The target is a DUF6817 domain-containing protein from Kribbella.

Target sequence: MSTFEDLGSLLLVRGADELDHAGGTLYVHLHRVAKRLSSLGASDTLVLAGLAHAAYGTDGFPTHLFDWQHERPVLEAVVGPEAEQLVYRYGACERETTWRDLAEHHTVTDRFTGTSEELSTSELRDFVDLTIVNELDVLDHAPALEPKLRPYLQELVPRWRSLASPSVLADAQRVLGF

Starting minibinder sequence: SEEEEEIQELIEEAMEIVLEVIEEIEEELGAELEIVQLEVFAKGNEVFIFLRLRIKGKNKILRVRARAKRENGKRVIDIEVTYPDGSEREIKR

Modelled complex:
Amino acid sequence: MSTFEDLGSLLLVRGADELDHAGGTLYVHLHRVAKRLSSLGASDTLVLAGLAHAAYGTDGFPTHLFDWQHERPVLEAVVGPEAEQLVYRYGACERETTWRDLAEHHTVTDRFTGTSEELSTSELRDFVDLTIVNELDVLDHAPALEPKLRPYLQELVPRWRSLASPSVLADAQRVLGF
Amino acid sequence: SEEEEEIQELIEEAMEIVLEVIEEIEEELGAELEIVQLEVFAKGNEVFIFLRLRIKGKNKILRVRARAKRENGKRVIDIEVTYPDGSEREIKR
Repeated sequence: MSTFEDLGSLLLVRGADELDHAGGTLYVHLHRVAKRLSSLGASDTLVLAGLAHAAYGTDGFPTHLFDWQHERPVLEAVVGPEAEQLVYRYGACERETTWRDLAEHHTVTDRFTGTSEELSTSELRDFVDLTIVNELDVLDHAPALEPKLRPYLQELVPRWRSLASPSVLADAQRVLGF
Repeated sequence: SEEEEEIQELIEEAMEIVLEVIEEIEEELGAELEIVQLEVFAKGNEVFIFLRLRIKGKNKILRVRARAKRENGKRVIDIEVTYPDGSEREIKR
């Protein structure tokens, strides 16, 4: 609770409410993702990572709140090493090489460094749970583009059936209809 | 606020126009496109949309970058499409 509030304050200092997103500001989006993860039974670590998941940007989109080269200690001091590692991993993930084969190779390619990391079972679950919940939020708040986004998610998420937590998978099945 | 409502309307309008452009590209290519990544943000009175589109059934990616704003009460959107071979196309709506 206190850590969650401290993280929210840090995100505001970094301008998360000054960037508009679909369905409100980036700050509002980040809170929706975190609250959805919490409602699905996610650990505190995963919920914090959800709130901060855009900290280092995402593959193909240059907007970020923290410099991954110099400011990882700033985020880590607030959320702890496990949540920060997940946030880093999410932002650093090279999507084209990672998502398709994740269930087979258990490996995330880091676009910042060009290296790859094999994830443990729990790390894979957290990464996949965060990814699915974020993509469902994007789908929910981009209705004009939903017809082109839903088919991709309907193909992708079932490939991760063995990785995702049961509650996140059930939420995705309900929203996507697979 | 009224400013927040105006930017959200511009975001929604820009997404609708981007869909129309996606459909035009699909007709041009004779192939279906899927959004595999969508990023949206706005700063000031400008909206930016970044997309990665996959040609269905293939490992070929198009990128779309859209920039929308209002000028004299009229919405203007500039769209840049990058095809898998690296060629670029500019569209204004």

All structures and binding effects described here are computed, not measured.

Round 1 combines Q8E, I35K and N59K, which are predicted to make binding much weaker. In the starting binder, Gln8 hydrogen-bonds to the target backbone at His21, Gly23 and Gly24. Binder Ile35 rests against target Leu145, Lys148 and Leu149, while binder Asn59 only grazes target Arg100. The mutant cannot be placed reliably. Plausibly, glutamate misses glutamine's hydrogen-bond donor, and lysine is unwelcome on a hydrophobic patch beside another lysine. The starting design stays.

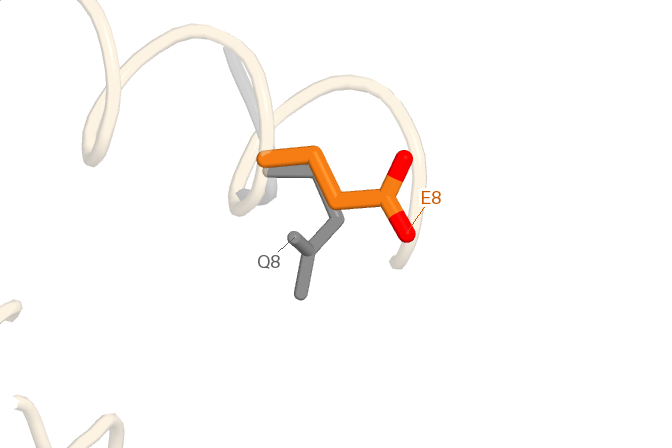
Q8E, with the old binder laid onto the new pose, the old side chain gray and the new one orange; target residues, blue in close-ups, are too distant to be drawn here. Only one of the repeated predictions is pictured each time, with dashes for its possible hydrogen bonds; some don't hold up in repeat predictions, and the text doesn't count them.

In round 2, E4R with F41W improves predicted binding. On the binder's first helix, Glu4 has no lasting partner, whereas Arg4 forms a salt bridge with target Asp20 and leans on target Thr25. On its first strand, Phe41 touches target Phe61, and the larger Trp41 also reaches target Leu19 and Pro62. Either the complementary charge or the broader nonpolar contact could explain the gain. Both mutations are carried forward.

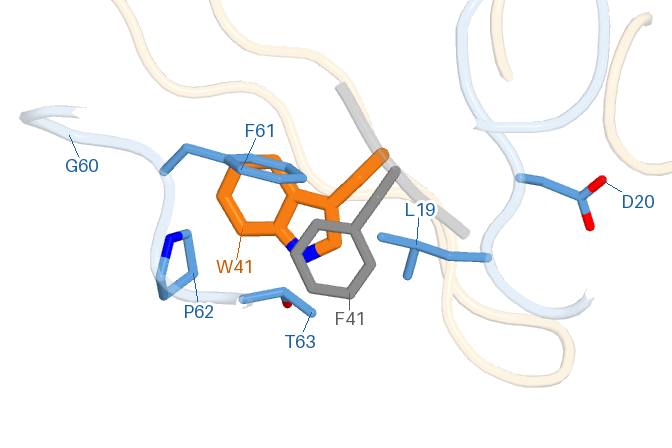
F41W with target Leu19, Phe61, Pro62 and their neighbours.

Round 3 tests M15A, Q37N and R54K. With the best design so far as the baseline, they sharply lower predicted affinity. Binder Met15 spans target Ala142 and Leu145, but alanine reaches only Leu145. Binder Arg54 lies against target Tyr152 and pairs with Glu155, while lysine sits near the like charge of target Arg100. Binder Asn37 keeps glutamine's hydrogen bond to the target's Asp59 backbone and adds one to Arg95, so the other two mutations seem likelier causes.

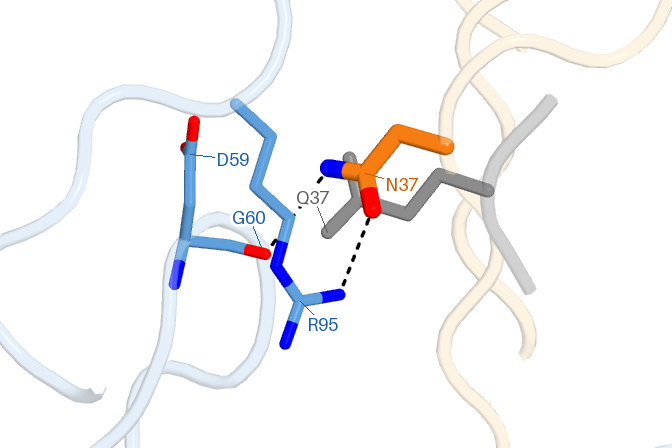
Q37N beside target Asp59, Gly60 and Arg95.

Round 4 introduces Q37N and A42G into the best design so far, producing essentially no net change in modelled binding. Binder Asn37 again hydrogen-bonds to target Arg95, which glutamine simply rests against. Binder Gly42 keeps alanine's bond to target Asp20, since that link joins the two backbones and needs no side chain. Neither mutation is kept.

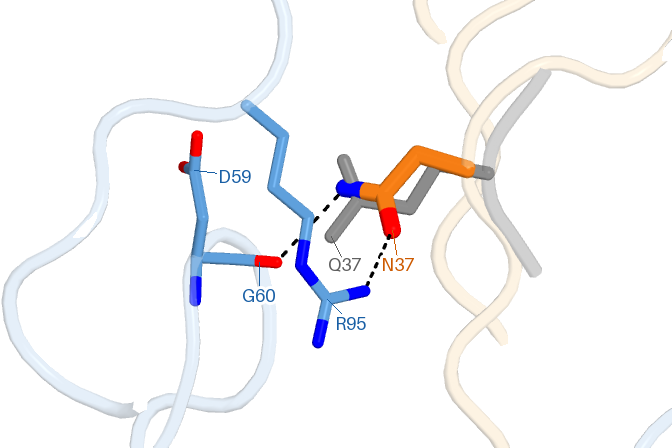
Q37N with target Asp59, Gly60 and Arg95.

For L19F with E26S, in round 5, predicted affinity is severely compromised. Binder Leu19 lies along target Lys148, and phenylalanine keeps that contact while adding target Pro147. Serine, short and neutral, loses the salt bridge from binder Glu26 to that lysine, although binder Glu23 picks one up. The substitute bridge may be inadequate, or the ring may fit less well than leucine.

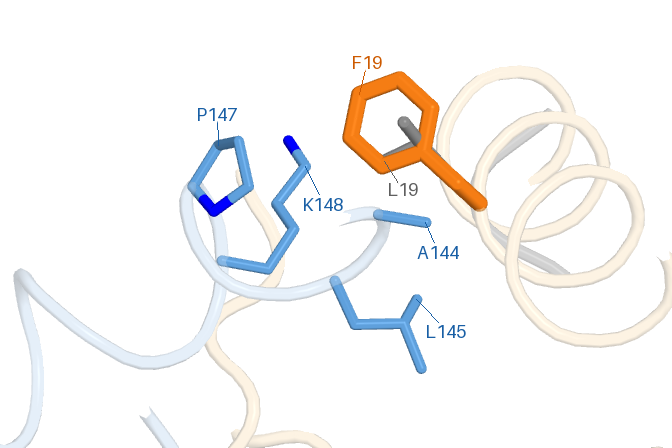
L19F near target Ala144, Leu145, Pro147 and Lys148.

Round 6 brings I35D, E39L and I61R, which make computed binding far weaker. Beforehand, binder Ile35 covers the target's Leu145 and Leu149 patch, binder Glu39 touches target Phe61 and pairs with Arg95, and binder Ile61 contacts target Glu96. Afterwards, no dependable arrangement of the complex emerges. Burying a carboxylate among leucines and removing a salt bridge are both plausible costs.

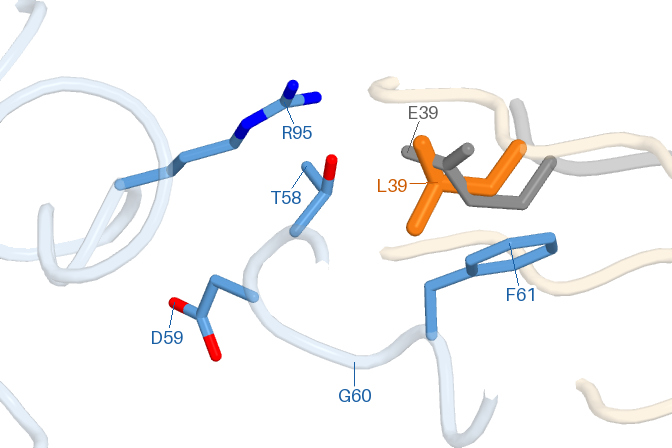
E39L with target Thr58, Asp59, Gly60, Phe61 and Arg95.

In round 7, R52N with R54H weakens predicted binding. From the binder's second strand, Arg52 and Arg54 reach target Asp59 and Glu155 respectively. Asparagine and histidine are shorter and largely uncharged, and neither holds a persistent contact. This suggests that long, positive side chains are collectively useful opposite these acids.

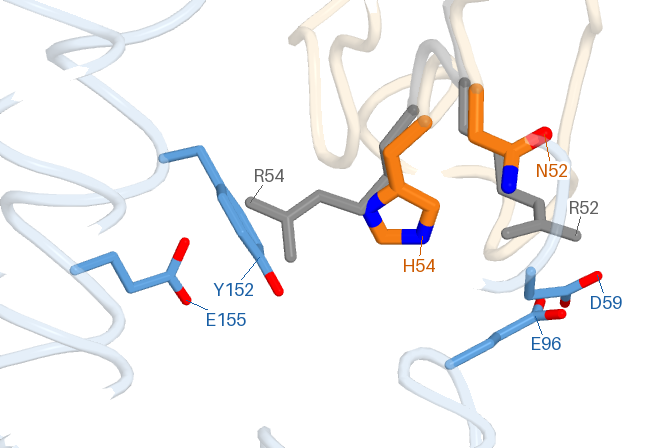
R52N and R54H facing target Asp59, Glu96, Tyr152 and Glu155.

Round 8 pairs L19I with Q37N, lowering predicted affinity relative to the best design so far. Binder Ile19 touches target Leu145 as well as Lys148, and binder Asn37 bonds as before. However, binder Ile22 loses target Lys148, and binder Ile61 loses target Glu96. Since Q37N is tolerated in round 4, suspicion falls on isoleucine, whose branch next to the backbone may disturb how the helix sits.

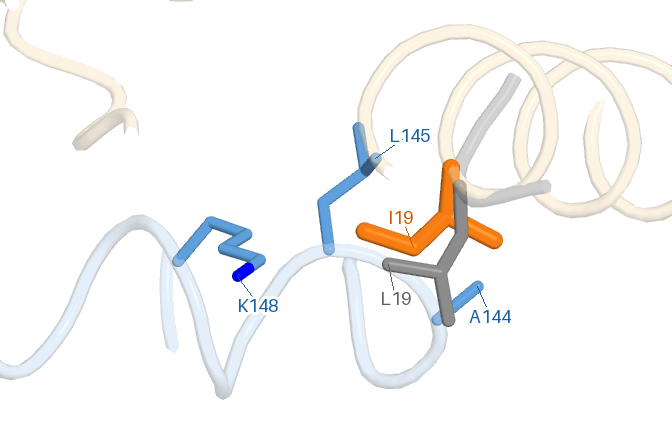
L19I beside target Ala144, Leu145 and Lys148.

Added to the best design so far in round 9, E16M and A42H produce a large loss in modelled binding. Binder position 16 only brushes target Ala144 with either residue. Binder His42 presses on target Leu19 and Asp20 and bonds to the Asp20 backbone, replacing alanine's backbone-to-backbone link. Binder Gln8 also trades its bond to target Gly23 for one to Asp20. The bulky ring may be crowding this target loop despite adding contact.

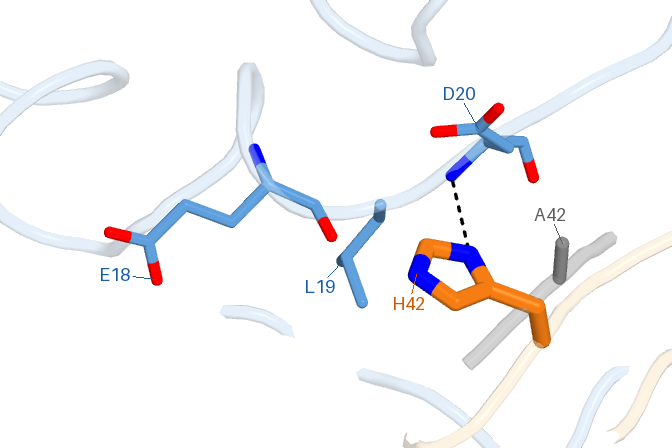
A42H against target Glu18, Leu19 and Asp20.

With I7R, L19H and R52L in round 10, expected affinity is badly compromised. Binder Arg7 keeps isoleucine's contact with target Asp20 and adds a salt bridge. Binder His19 stays on target Lys148 and bonds to the Ala144 backbone, while binder Leu52 gives up arginine's bridge to target Asp59. The new polar contacts may not repay the loss of that bridge and of a nonpolar side chain at position 19.

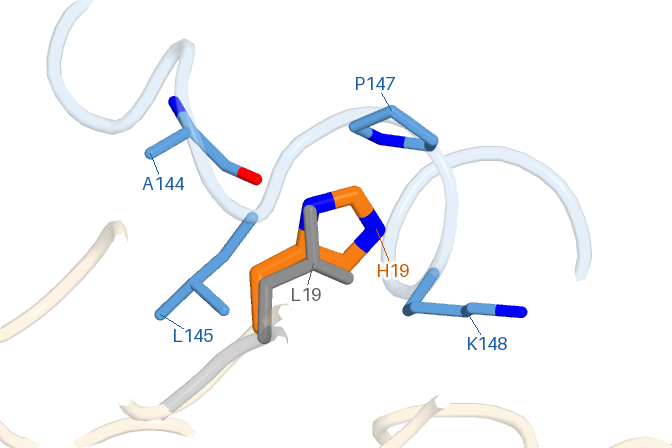
L19H with target Ala144, Leu145, Pro147 and Lys148.

Round 11 combines V18L, Q37N and F50M, which are predicted to make binding stronger. Binder position 18 scarcely meets target Leu145 before or after, and binder Met50 rests on target Gly60 just as phenylalanine does. Binder Asn37 gains its hydrogen bond to target Arg95, but that brings no net benefit in round 4. The contacts therefore do not explain the gain. All three mutations are carried forward.

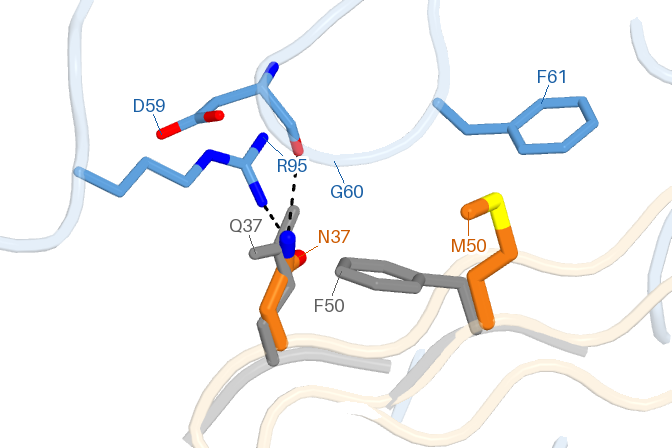
Q37N and F50M near target Asp59, Gly60, Phe61 and Arg95.

In round 12, I11W with E26K greatly weakens computed binding. Binder Ile11 lightly touches target His21 and Ala22, and there may be too little room for tryptophan. At binder position 26, lysine turns the partner of target Lys148 into a like charge. Crowding and repulsion remain conjectures, because the mutant's position on the target is uncertain.

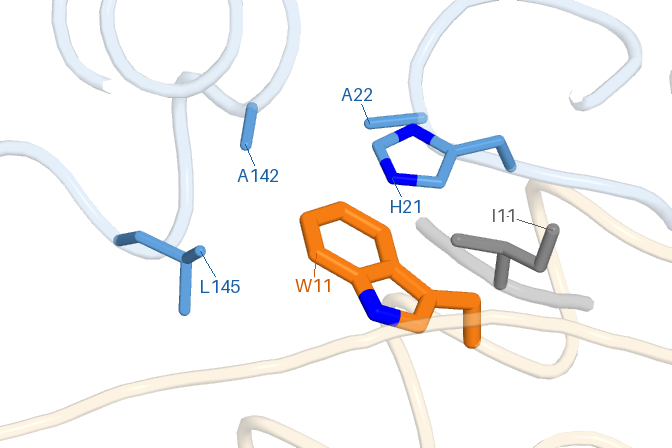
I11W with target His21, Ala22, Ala142 and Leu145.

Round 13 tests E34M and V36T, which raise predicted affinity above that of the best design so far. Binder Glu34 lies on target Pro151 and Tyr152, but brings its negative charge close to target Glu155. Methionine keeps the packing without the charge, a plausible source of the gain. Binder Thr36 touches target Tyr152 as valine does, and may also contribute. Both mutations are carried forward, although binder Ala42 loses its backbone bond to target Asp20.

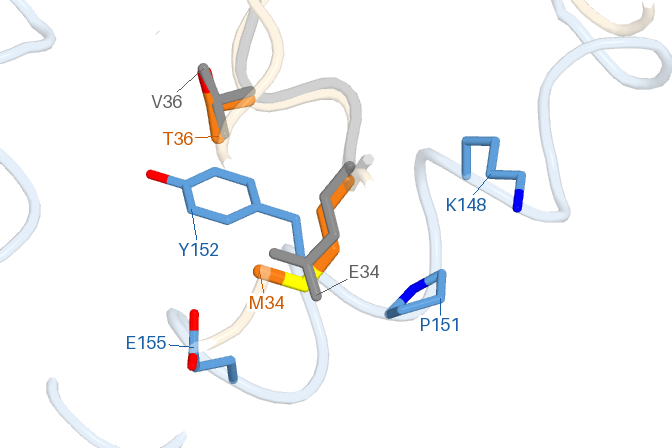
E34M and V36T beside target Lys148, Pro151, Tyr152 and Glu155.

Introduced into the best design so far in round 14, R4E, Q8E and M15A produce a steep loss in predicted binding. Binder Glu4 gives up arginine's contacts with target Asp20 and Thr25. Binder Glu8 still bonds to the target backbone at Gly23 and Gly24 but no longer at His21, consistent with losing a donor. Binder Ala15 again falls short of target Ala142. Each could contribute, as could the added negative charge near target Asp20.

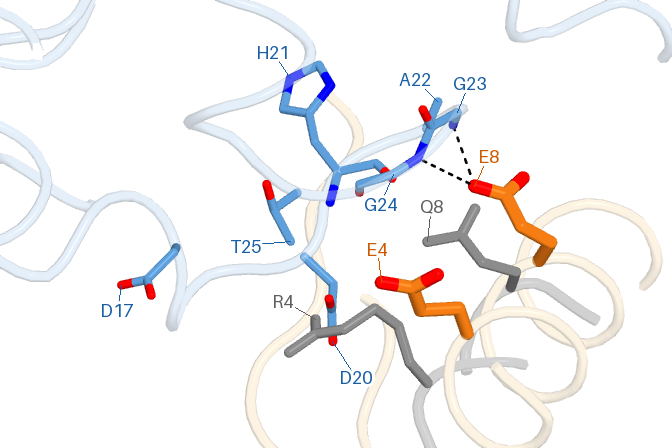
R4E and Q8E with target Asp17 and the stretch from Asp20 to Thr25.

For N37Q with R54K, in round 15, predicted affinity is essentially unaltered. Binder Gln37 keeps the bond to the target's Asp59 backbone and returns to resting on Arg95. Binder Lys54 loses arginine's bridge to target Glu155 but also escapes target Arg100, so attraction and repulsion may cancel. Even the bridge from binder Arg52 to target Asp59 disappears, while binder Thr36 gains a backbone bond to target Arg95. Neither mutation is adopted.

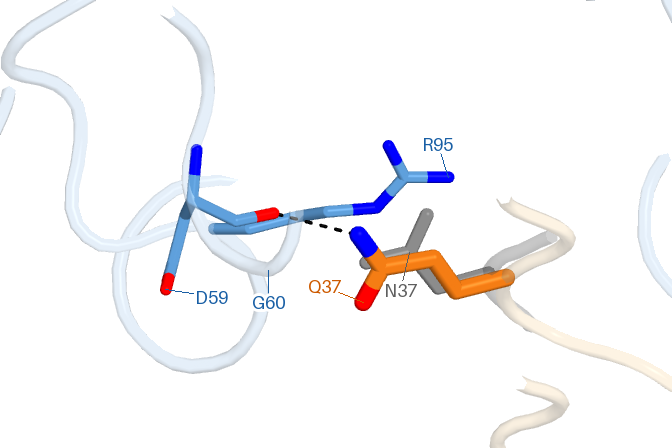
N37Q beside target Asp59, Gly60 and Arg95.

Round 16 brings I7R and W41P, which make modelled binding little different. Binder Arg7 adds a salt bridge to target Asp20, and binder Pro41 still touches target Phe61 and Pro62, as tryptophan does. Meanwhile, binder Gln8 loses its bonds to target His21 and Gly23, and binder Asn37 its bond to target Arg95. Gains and losses may balance, and the pair is not kept.

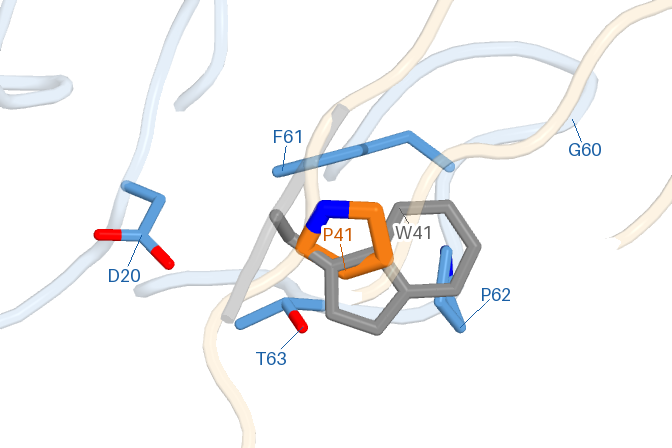
W41P with target Asp20, Gly60, Phe61, Pro62 and Thr63.

In round 17, I35W with R52Y severely weakens predicted binding. Binder Ile35 nestles against target Leu145, Lys148 and Leu149 while its backbone bonds to that of Lys148. Tryptophan is hydrophobic too, but may be too bulky for this arrangement. Tyrosine cannot reproduce the salt bridge from binder Arg52 to target Asp59. No trustworthy model of the mutant complex is available to check either idea.

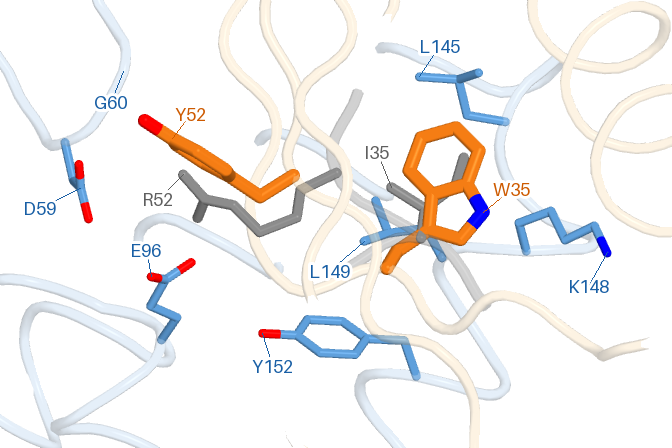
I35W and R52Y with target residues including Asp59, Leu145, Lys148 and Leu149.

Round 18 tests E26Y and R54E, which lower computed affinity against the best design so far. Binder Tyr26 loses glutamate's bridge to target Lys148 and finds no stable replacement. Binder Glu54 pairs with target Arg100 where arginine pairs with Glu155, and binder Arg52 lets go of target Asp59. The new pairing apparently does not cover these losses.

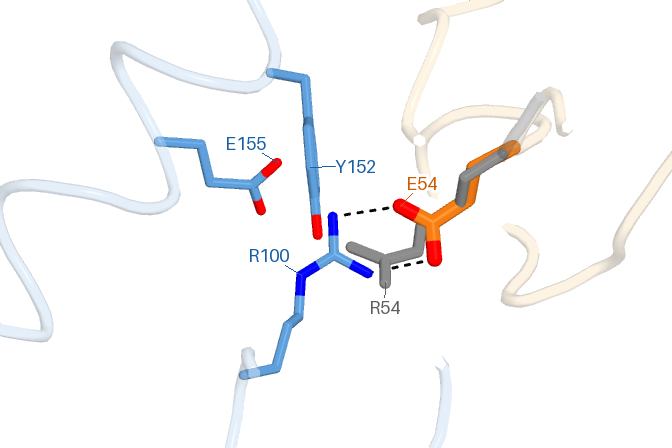
R54E near target Arg100, Tyr152 and Glu155.

The best design overall is the one from round 13, carrying E4R, V18L, E34M, V36T, Q37N, F41W and F50M. It is predicted to bind far better than the starting design, and its interface is modelled with confidence.

Final sequence: SEEREEIQELIEEAMEILLEVIEEIEEELGAELMITNLEVWAKGNEVFIMLRLRIKGKNKILRVRARAKRENGKRVIDIEVTYPDGSEREIKR

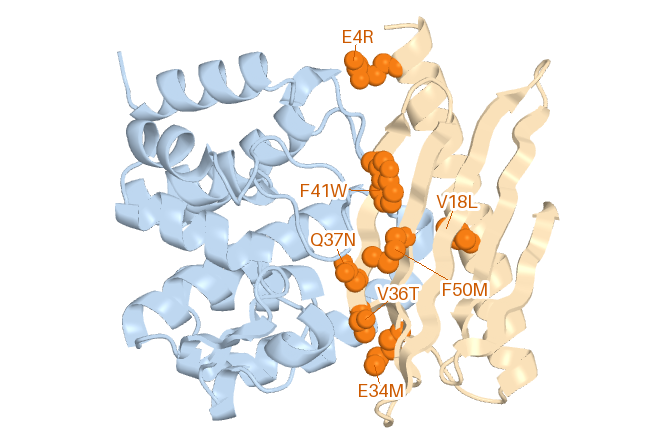
The whole final complex, with the target pale blue, the binder pale orange and the side chains that differ from the start as orange spheres.

The predictions favor a binder that holds this target mainly through its first helix and first strand. On the helix, they favor a positive Arg4 opposite target Asp20 and a neutral amide, Gln8, along the adjoining target backbone. Nonpolar binder Met15, Leu19 and Ile22 cover target Ala142, Leu145 and Lys148, with binder Glu26 supplying that lysine's countercharge.

On the strand, they favor medium-sized aliphatic residues, Ile35 and Leu38, against target Leu145 and Leu149, and uncharged binder Met34 and Thr36 over target Tyr152. Binder position 37 accepts either amide, Glu39 pairs with target Arg95, and position 41 supplies nonpolar surface to target Phe61 and Pro62. On the binder's second strand, Arg52 and Arg54 complement target Asp59 and Glu155, though those bridges appear dispensable in some settings.

Because every mutation is tested in combination, these preferences are inferences. The predictions argue against charge or great bulk at binder position 35, large rings at 11 and 42, an acid at 8, alanine at 15, and the tested replacements of Leu19 and Glu26.